# Substitutions in an antibody Fv modelled against a protein adenylyltransferase

Target, a protein adenylyltransferase (residues unprefixed): MVENSPVAPSRDTIQFMAILRQNLPEISRKYKVSYLGIFGSYVRGEQGPESDLDILVEFEEAPGFFEYIQLEDYLSEILGVKVDLVMKSALKPAIGKHILEEVVAV

Starting Fv (heavy and light chains prefixed H: and L:, each numbered sequentially): VH: QVQLVQSGAEVKKPGASVKVSCKAFGYTFLYYNIHWVRQAPGQGLEWVGWIKPSSGLTNYAQKFQGRVTMTRDTSISTAYMELSRLRSDDTAVYYCARFSAVLLGLDIWGQGTMVTVSS VL: DIQMTQSPSSVSASVGDRVTIACRASESIGDYLNWYQQRPGKAPQLLIYAASTLQSGVPSRFSGSGSGTDFTLTINSLQPEDFATYYCQQMSNNVITFGGGTKLEIK

Here is the predicted structure of the unmutated complex.
Amino acid sequence: MVENSPVAPSRDTIQFMAILRQNLPEISRKYKVSYLGIFGSYVRGEQGPESDLDILVEFEEAPGFFEYIQLEDYLSEILGVKVDLVMKSALKPAIGKHILEEVVAV
Amino acid sequence: QVQLVQSGAEVKKPGASVKVSCKAFGYTFLYYNIHWVRQAPGQGLEWVGWIKPSSGLTNYAQKFQGRVTMTRDTSISTAYMELSRLRSDDTAVYYCARFSAVLLGLDIWGQGTMVTVSS
Amino acid sequence: DIQMTQSPSSVSASVGDRVTIACRASESIGDYLNWYQQRPGKAPQLLIYAASTLQSGVPSRFSGSGSGTDFTLTINSLQPEDFATYYCQQMSNNVITFGGGTKLEIK
């Protein structure tokens, strides 16, 4: 039997999504965030013990450098994992296509 | 138990440098920034700066730019603050504190390190 | 940078009194205002965050209120262990600013 089954999300990925959804109202208000999504190794099921959690973000208003770092710190704290925060607007076209195909929206 | 433990008191002459350590216990060091706050005798709290342990990124109060260096050793969960070209008005207790990005505040403090600068 | 002004700088009070301490920000900081208690010879401790939320283990006689620029810390029925210095704090642009402190002394 040949199946093209999607990889089931890991328990960690399911938990990260739940935490993000629970906190989304505060994240949106405090940091002016219009979009969050998870991508990368956690979505593909390829994460290791030291893998960063890749989060794609879009803002209503462009943040300053330290506001961006503060959001990354906040996300790392609530999720209990090192977060690598990536702006959607900073994606290069070729790499961005792959990210947008796999990203799981919060 | 979650705590921060600092190195012992220092006595220095003007023009010297001091390096204070701050070791973290009971939590994941990489997930929280470490802030340094000082308090001169009889005075209020003065923010010195912070370090992000995972990257080594720092942000210093303008007053300390060029004189302070914050570093960390993630293998031993320890942050450091070095203050150079010491003056008598640098005499203070120096605290490290863990910053919570959720609370926007300093939820765990070290015991403080007295640094005395006298000729 | 945002300036934080505390008043009064000191207050004398008796056990059982109600004490109110004020903190004013030079521009709006929403409700992102914290209070710390520092007992003599000890490190500060976080007391209240988000203007009004008590940190775990803080007695209910403490309360915080305010938003925007004007904030208060209230201690109802003052106890001997409450004689300390109190600081307000905000963070903006990854810079922390403390108020000047209010020393609460026994009368």

All structures and binding changes described here were predicted computationally, not observed in experiments.

## 1. L:N94H

L:N94, in CDR-L3, lay against F66 on a target helix and hydrogen-bonded to its backbone. Following L:N94H, predicted affinity was maintained relative to the starting design, which remained the baseline. Histidine kept the F66 contact without the hydrogen bond, suggesting that this bond was dispensable.

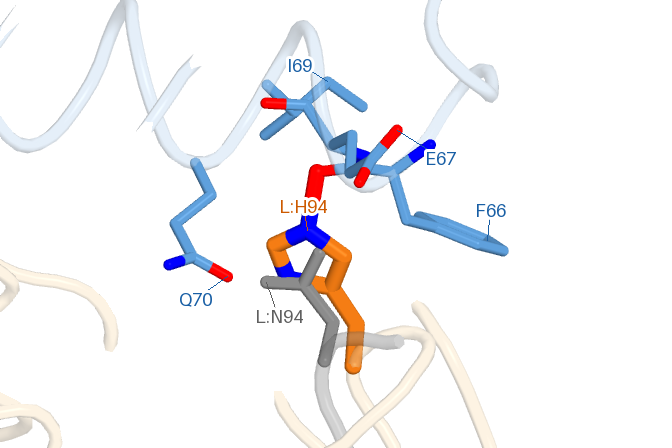
L:N94H beside F66, E67, I69 and Q70, with the old side chain in gray, the new one in orange and target residues in blue. Only one of the repeated predictions is pictured each time, with dashes for its possible hydrogen bonds; the text counts only contacts that most of the models share.

## 2. H:V102A

H:V102, in CDR-H3, rested on the helical residues Y74 and E77. Modelled with the target, the H:V102A variant appeared to be a much weaker binder than the baseline. It could not be placed reliably, so its contacts were unknown. Removing two methyl groups probably sacrificed close packing against the Y74 ring.

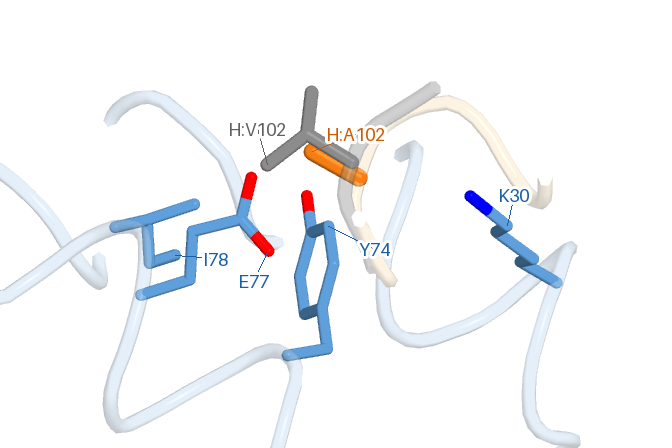
H:V102A with target residues K30, Y74, E77 and I78.

## 3. H:S54M

H:S54, in CDR-H2, touched K82 in a target loop. With H:S54M, predicted binding went down. No dependable arrangement of the complex emerged to explain this, although a long, nonpolar side chain may have been hard to accommodate beside the lysine.

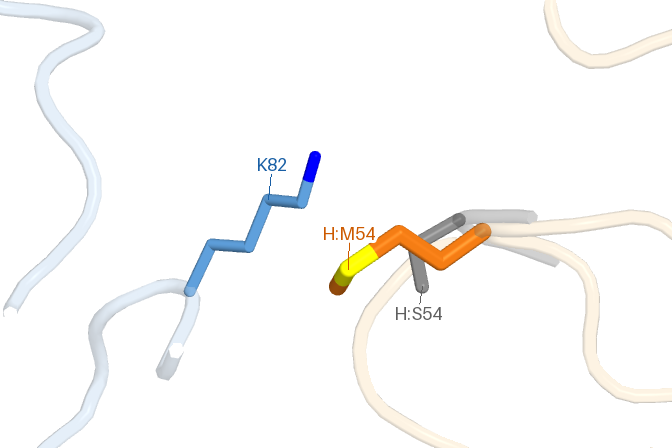
H:S54M next to target residue K82.

## 4. H:S100R

H:S100, in CDR-H3, formed a hydrogen bond with E77. The H:S100R variant was predicted to lose much of the baseline's affinity, and its binding geometry was uncertain. Arginine can pair with glutamate, but it was probably too large for a site where a short serine already reached E77.

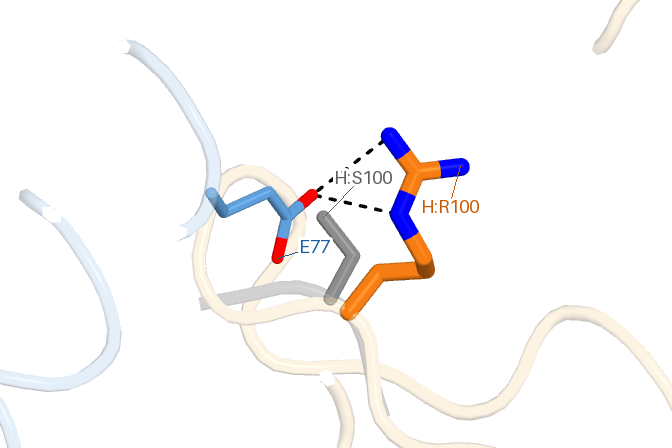
H:S100R next to target residue E77.

## 5. H:Y32W

H:Y32, in CDR-H1, leaned against E77. Once H:Y32W was in the sequence, computed affinity was essentially unchanged, and the baseline was kept. Tryptophan preserved the E77 contact, while neighbouring H:Y31 lost its hydrogen bond to the G80 backbone. Either aromatic ring seemed to offer an adequate packing surface.

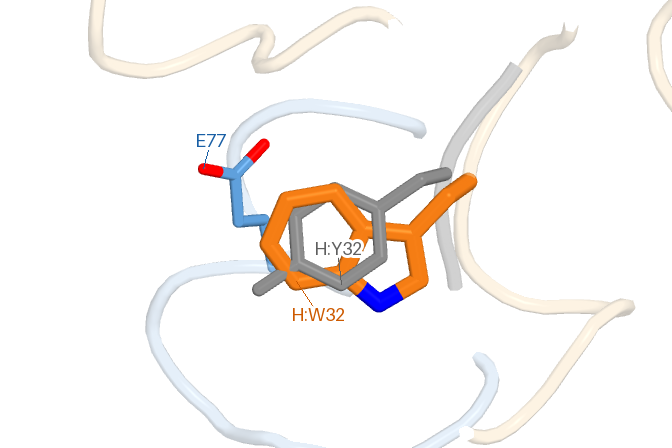
H:Y32W alongside target residue E77.

## 6. H:W50A

H:W50, in CDR-H2, was in contact with F66. For H:W50A, predicted affinity was far lower than for the baseline. No trustworthy model of the complex resulted, but losing the indole likely deprived the hydrophobic F66 ring of a broad surface that alanine could not supply.

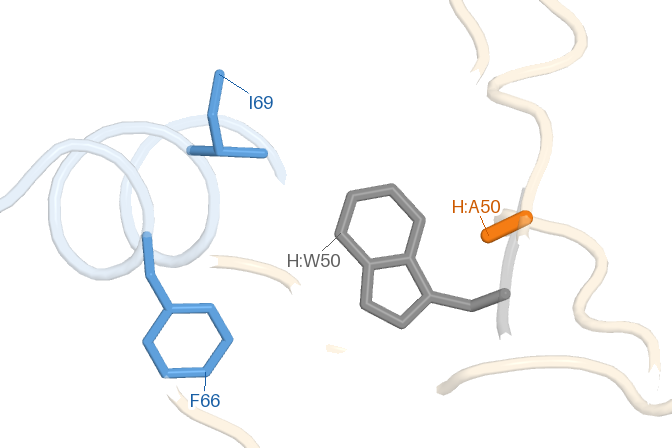
H:W50A with target residues F66 and I69.

## 7. H:F99N

H:F99, in CDR-H3, only grazed E77. Following H:F99N, modelled affinity decreased sharply from the baseline. The variant's position on the target was unresolved, and so marginal an original contact did not explain the loss. The phenyl ring may instead have supported the shape of CDR-H3.

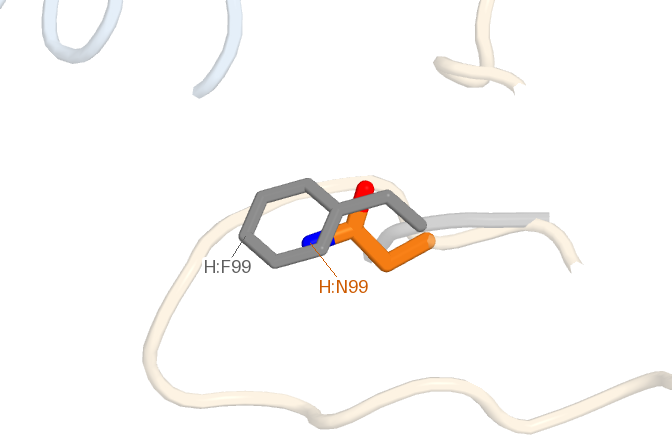
H:F99N, with the variant overlaid on the baseline pose and no target residue near enough to draw.

## 8. L:Y32L

L:Y32, in CDR-L1, lay against the helical residue K30. In the modelled complex, the L:Y32L variant seemed to bind about as well as the baseline, and it was not adopted. Leucine made no persistent target contact, implying that the tyrosine's packing had contributed little.

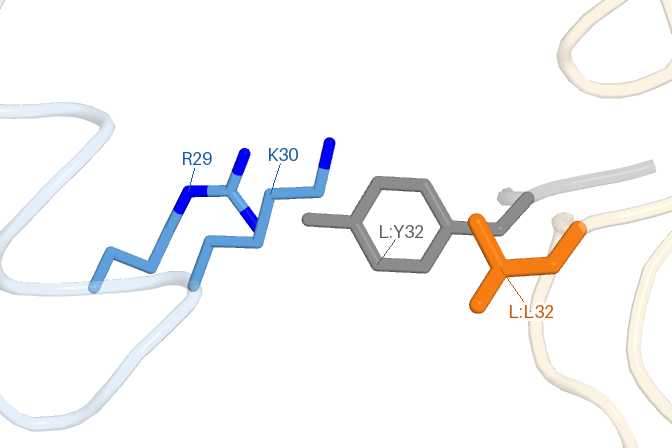
L:Y32L near target residues R29 and K30.

## 9. L:N94M

The baseline still carried L:N94, which touched F66 and hydrogen-bonded to its backbone. With L:N94M, predicted binding went up, and this variant became the baseline. Methionine gave up the hydrogen bond but contacted I69 and Q70 as well as F66. Its long, flexible side chain probably covered this largely hydrophobic patch better than asparagine or histidine had.

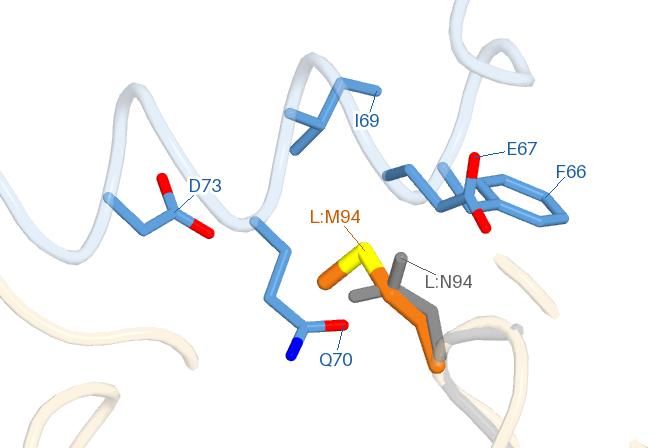
L:N94M with target residues F66, E67, I69, Q70 and D73.

## 10. L:Y32E

In the new baseline, L:Y32 touched K30 and also hydrogen-bonded to R29. The L:Y32E variant was predicted to gain affinity, and the substitution was carried forward with L:N94M. Glutamate formed a salt bridge with K30, while the R29 bond and a contact between H:L104 and K30 disappeared. Since leucine had made no difference here, the gain likely came from charge pairing rather than removal of the ring.

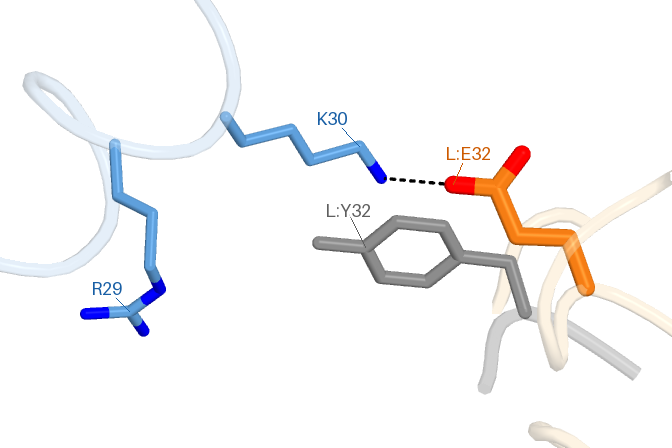
L:Y32E near target residues R29 and K30.

## 11. H:Y32G

H:Y32 still rested against E77. Once H:Y32G was introduced, expected affinity was lower than the baseline's. Glycine had no lasting contact with the target. Given that tryptophan had been tolerated, the position appeared to benefit from a sizeable side chain, although added loop flexibility could also have mattered.

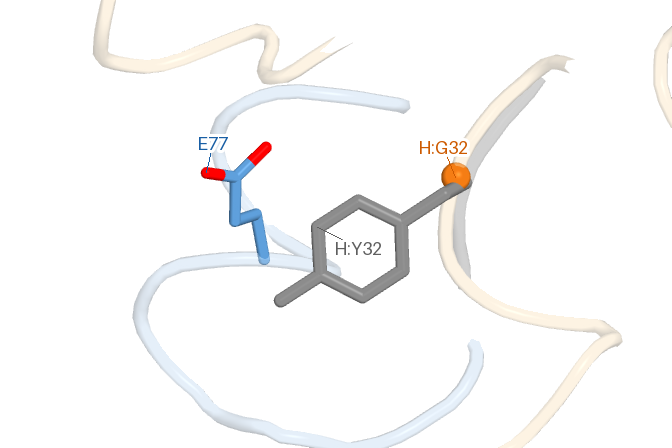
H:Y32G alongside target residue E77.

## 12. H:N33K

H:N33, in CDR-H1, hydrogen-bonded to D73 on the target helix. For H:N33K, computed affinity was below that of the baseline. Lysine formed a salt bridge with D73, and H:K52 gained a contact with I69, so the contacts alone did not account for the decline. Because H:K52 already paired with D73, a second positive charge may not have repaid the cost of shedding its water.

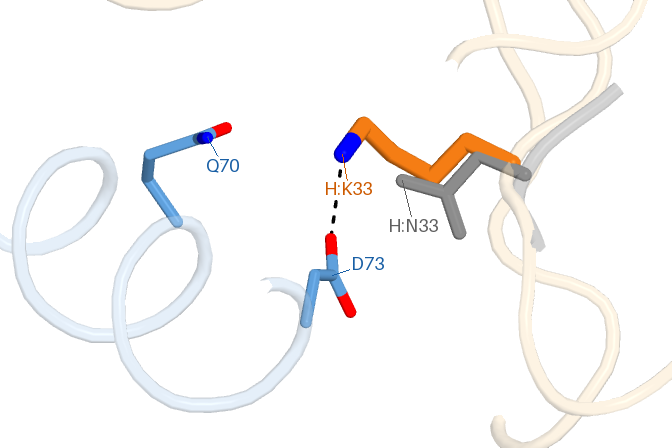
H:N33K with target residues Q70 and D73.

## 13. L:M94L

L:M94 lay across F66, I69 and Q70. Modelled with the target, the L:M94L variant appeared to be a weaker binder than the baseline. Leucine reached the same residues, and L:N93 newly touched F66, leaving no lost contact to explain the result. Branched leucine may have fitted the surface less closely than unbranched methionine.

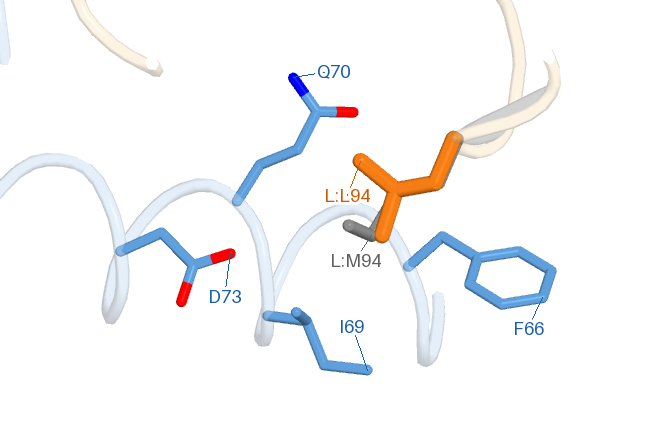
L:M94L with target residues F66, I69, Q70 and D73.

## 14. H:A101V

H:A101, in CDR-H3, sat against D73 and Y74, and its backbone hydrogen-bonded to E77. With H:A101V, predicted binding fell far below the baseline. Valine retained these interactions and also reached Q70, so the cause was not evident from the contacts. Its extra methyl groups plausibly crowded a site where the loop approached the helix closely.

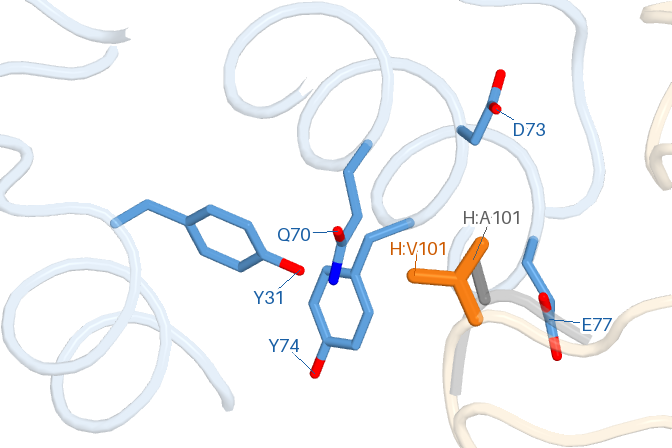
H:A101V among target residues Y31, Q70, D73, Y74 and E77.

## 15. H:Y31I

H:Y31, in CDR-H1, covered the target loop residues G80, V81 and K82 and hydrogen-bonded to the G80 backbone. The H:Y31I variant was predicted to gain affinity and became the baseline. Isoleucine kept G80 and V81, lost K82 and the hydrogen bond, and added S76 and E77. The H:V102 backbone also gained a hydrogen bond to E77. A compact aliphatic side chain may have suited the junction of helix and loop, letting CDR-H3 settle more favorably.

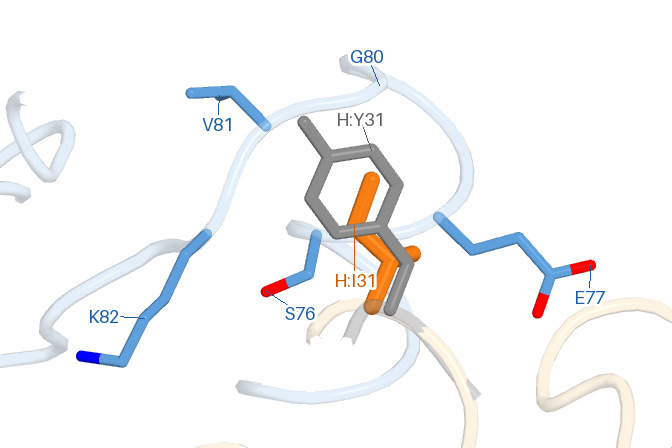
H:Y31I with target residues S76, E77, G80, V81 and K82.

## Final design and target preferences

The best design combined H:Y31I/L:Y32E/L:N94M and was predicted to bind far more strongly than the starting design, with a confidently modelled interface.

Final sequence: VH: QVQLVQSGAEVKKPGASVKVSCKAFGYTFLIYNIHWVRQAPGQGLEWVGWIKPSSGLTNYAQKFQGRVTMTRDTSISTAYMELSRLRSDDTAVYYCARFSAVLLGLDIWGQGTMVTVSS VL: DIQMTQSPSSVSASVGDRVTIACRASESIGDELNWYQQRPGKAPQLLIYAASTLQSGVPSRFSGSGSGTDFTLTINSLQPEDFATYYCQQMSNMVITFGGGTKLEIK

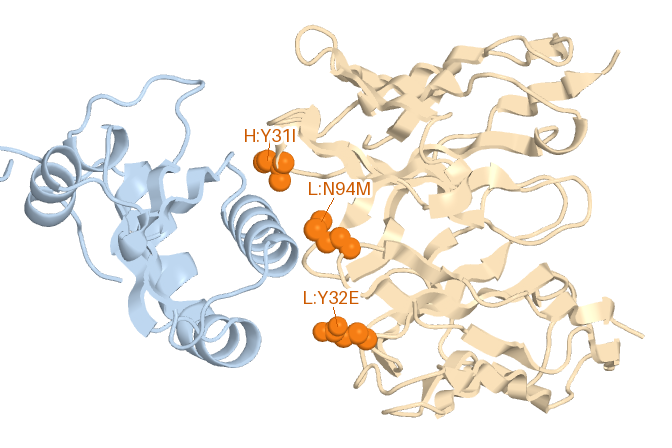
The final complex, with the target in pale blue, the binder in pale orange and the H:Y31I/L:Y32E/L:N94M side chains as orange spheres.

The predictions favored a binder that matched the changing chemistry along the helical surface from F65 to E77. At the hydrophobic end, they favored a large aromatic at H:50 against F66 and flexible methionine at L:94. H:L57 and H:N59 also contacted this patch but were not varied. Around acidic D73 and E77, they favored short, neutral hydrogen-bonding residues at H:33 and H:100, alongside the salt bridges of H:K52, which was also untested. Packing in this region was best served by alanine at H:101, valine at H:102 and an aromatic at H:32, with H:F99 as a possible structural support. At the edges, the preferences were isoleucine at H:31, serine at H:54 and glutamate at L:32, opposite K30.

The predictions disfavored trimming H:Y32, H:W50 or H:V102, replacing H:F99 with a small polar residue, enlarging H:S54 or H:A101, and exchanging L:M94 for leucine. They also disfavored long, positively charged side chains at H:33 and H:100, even though both positions faced acidic target residues.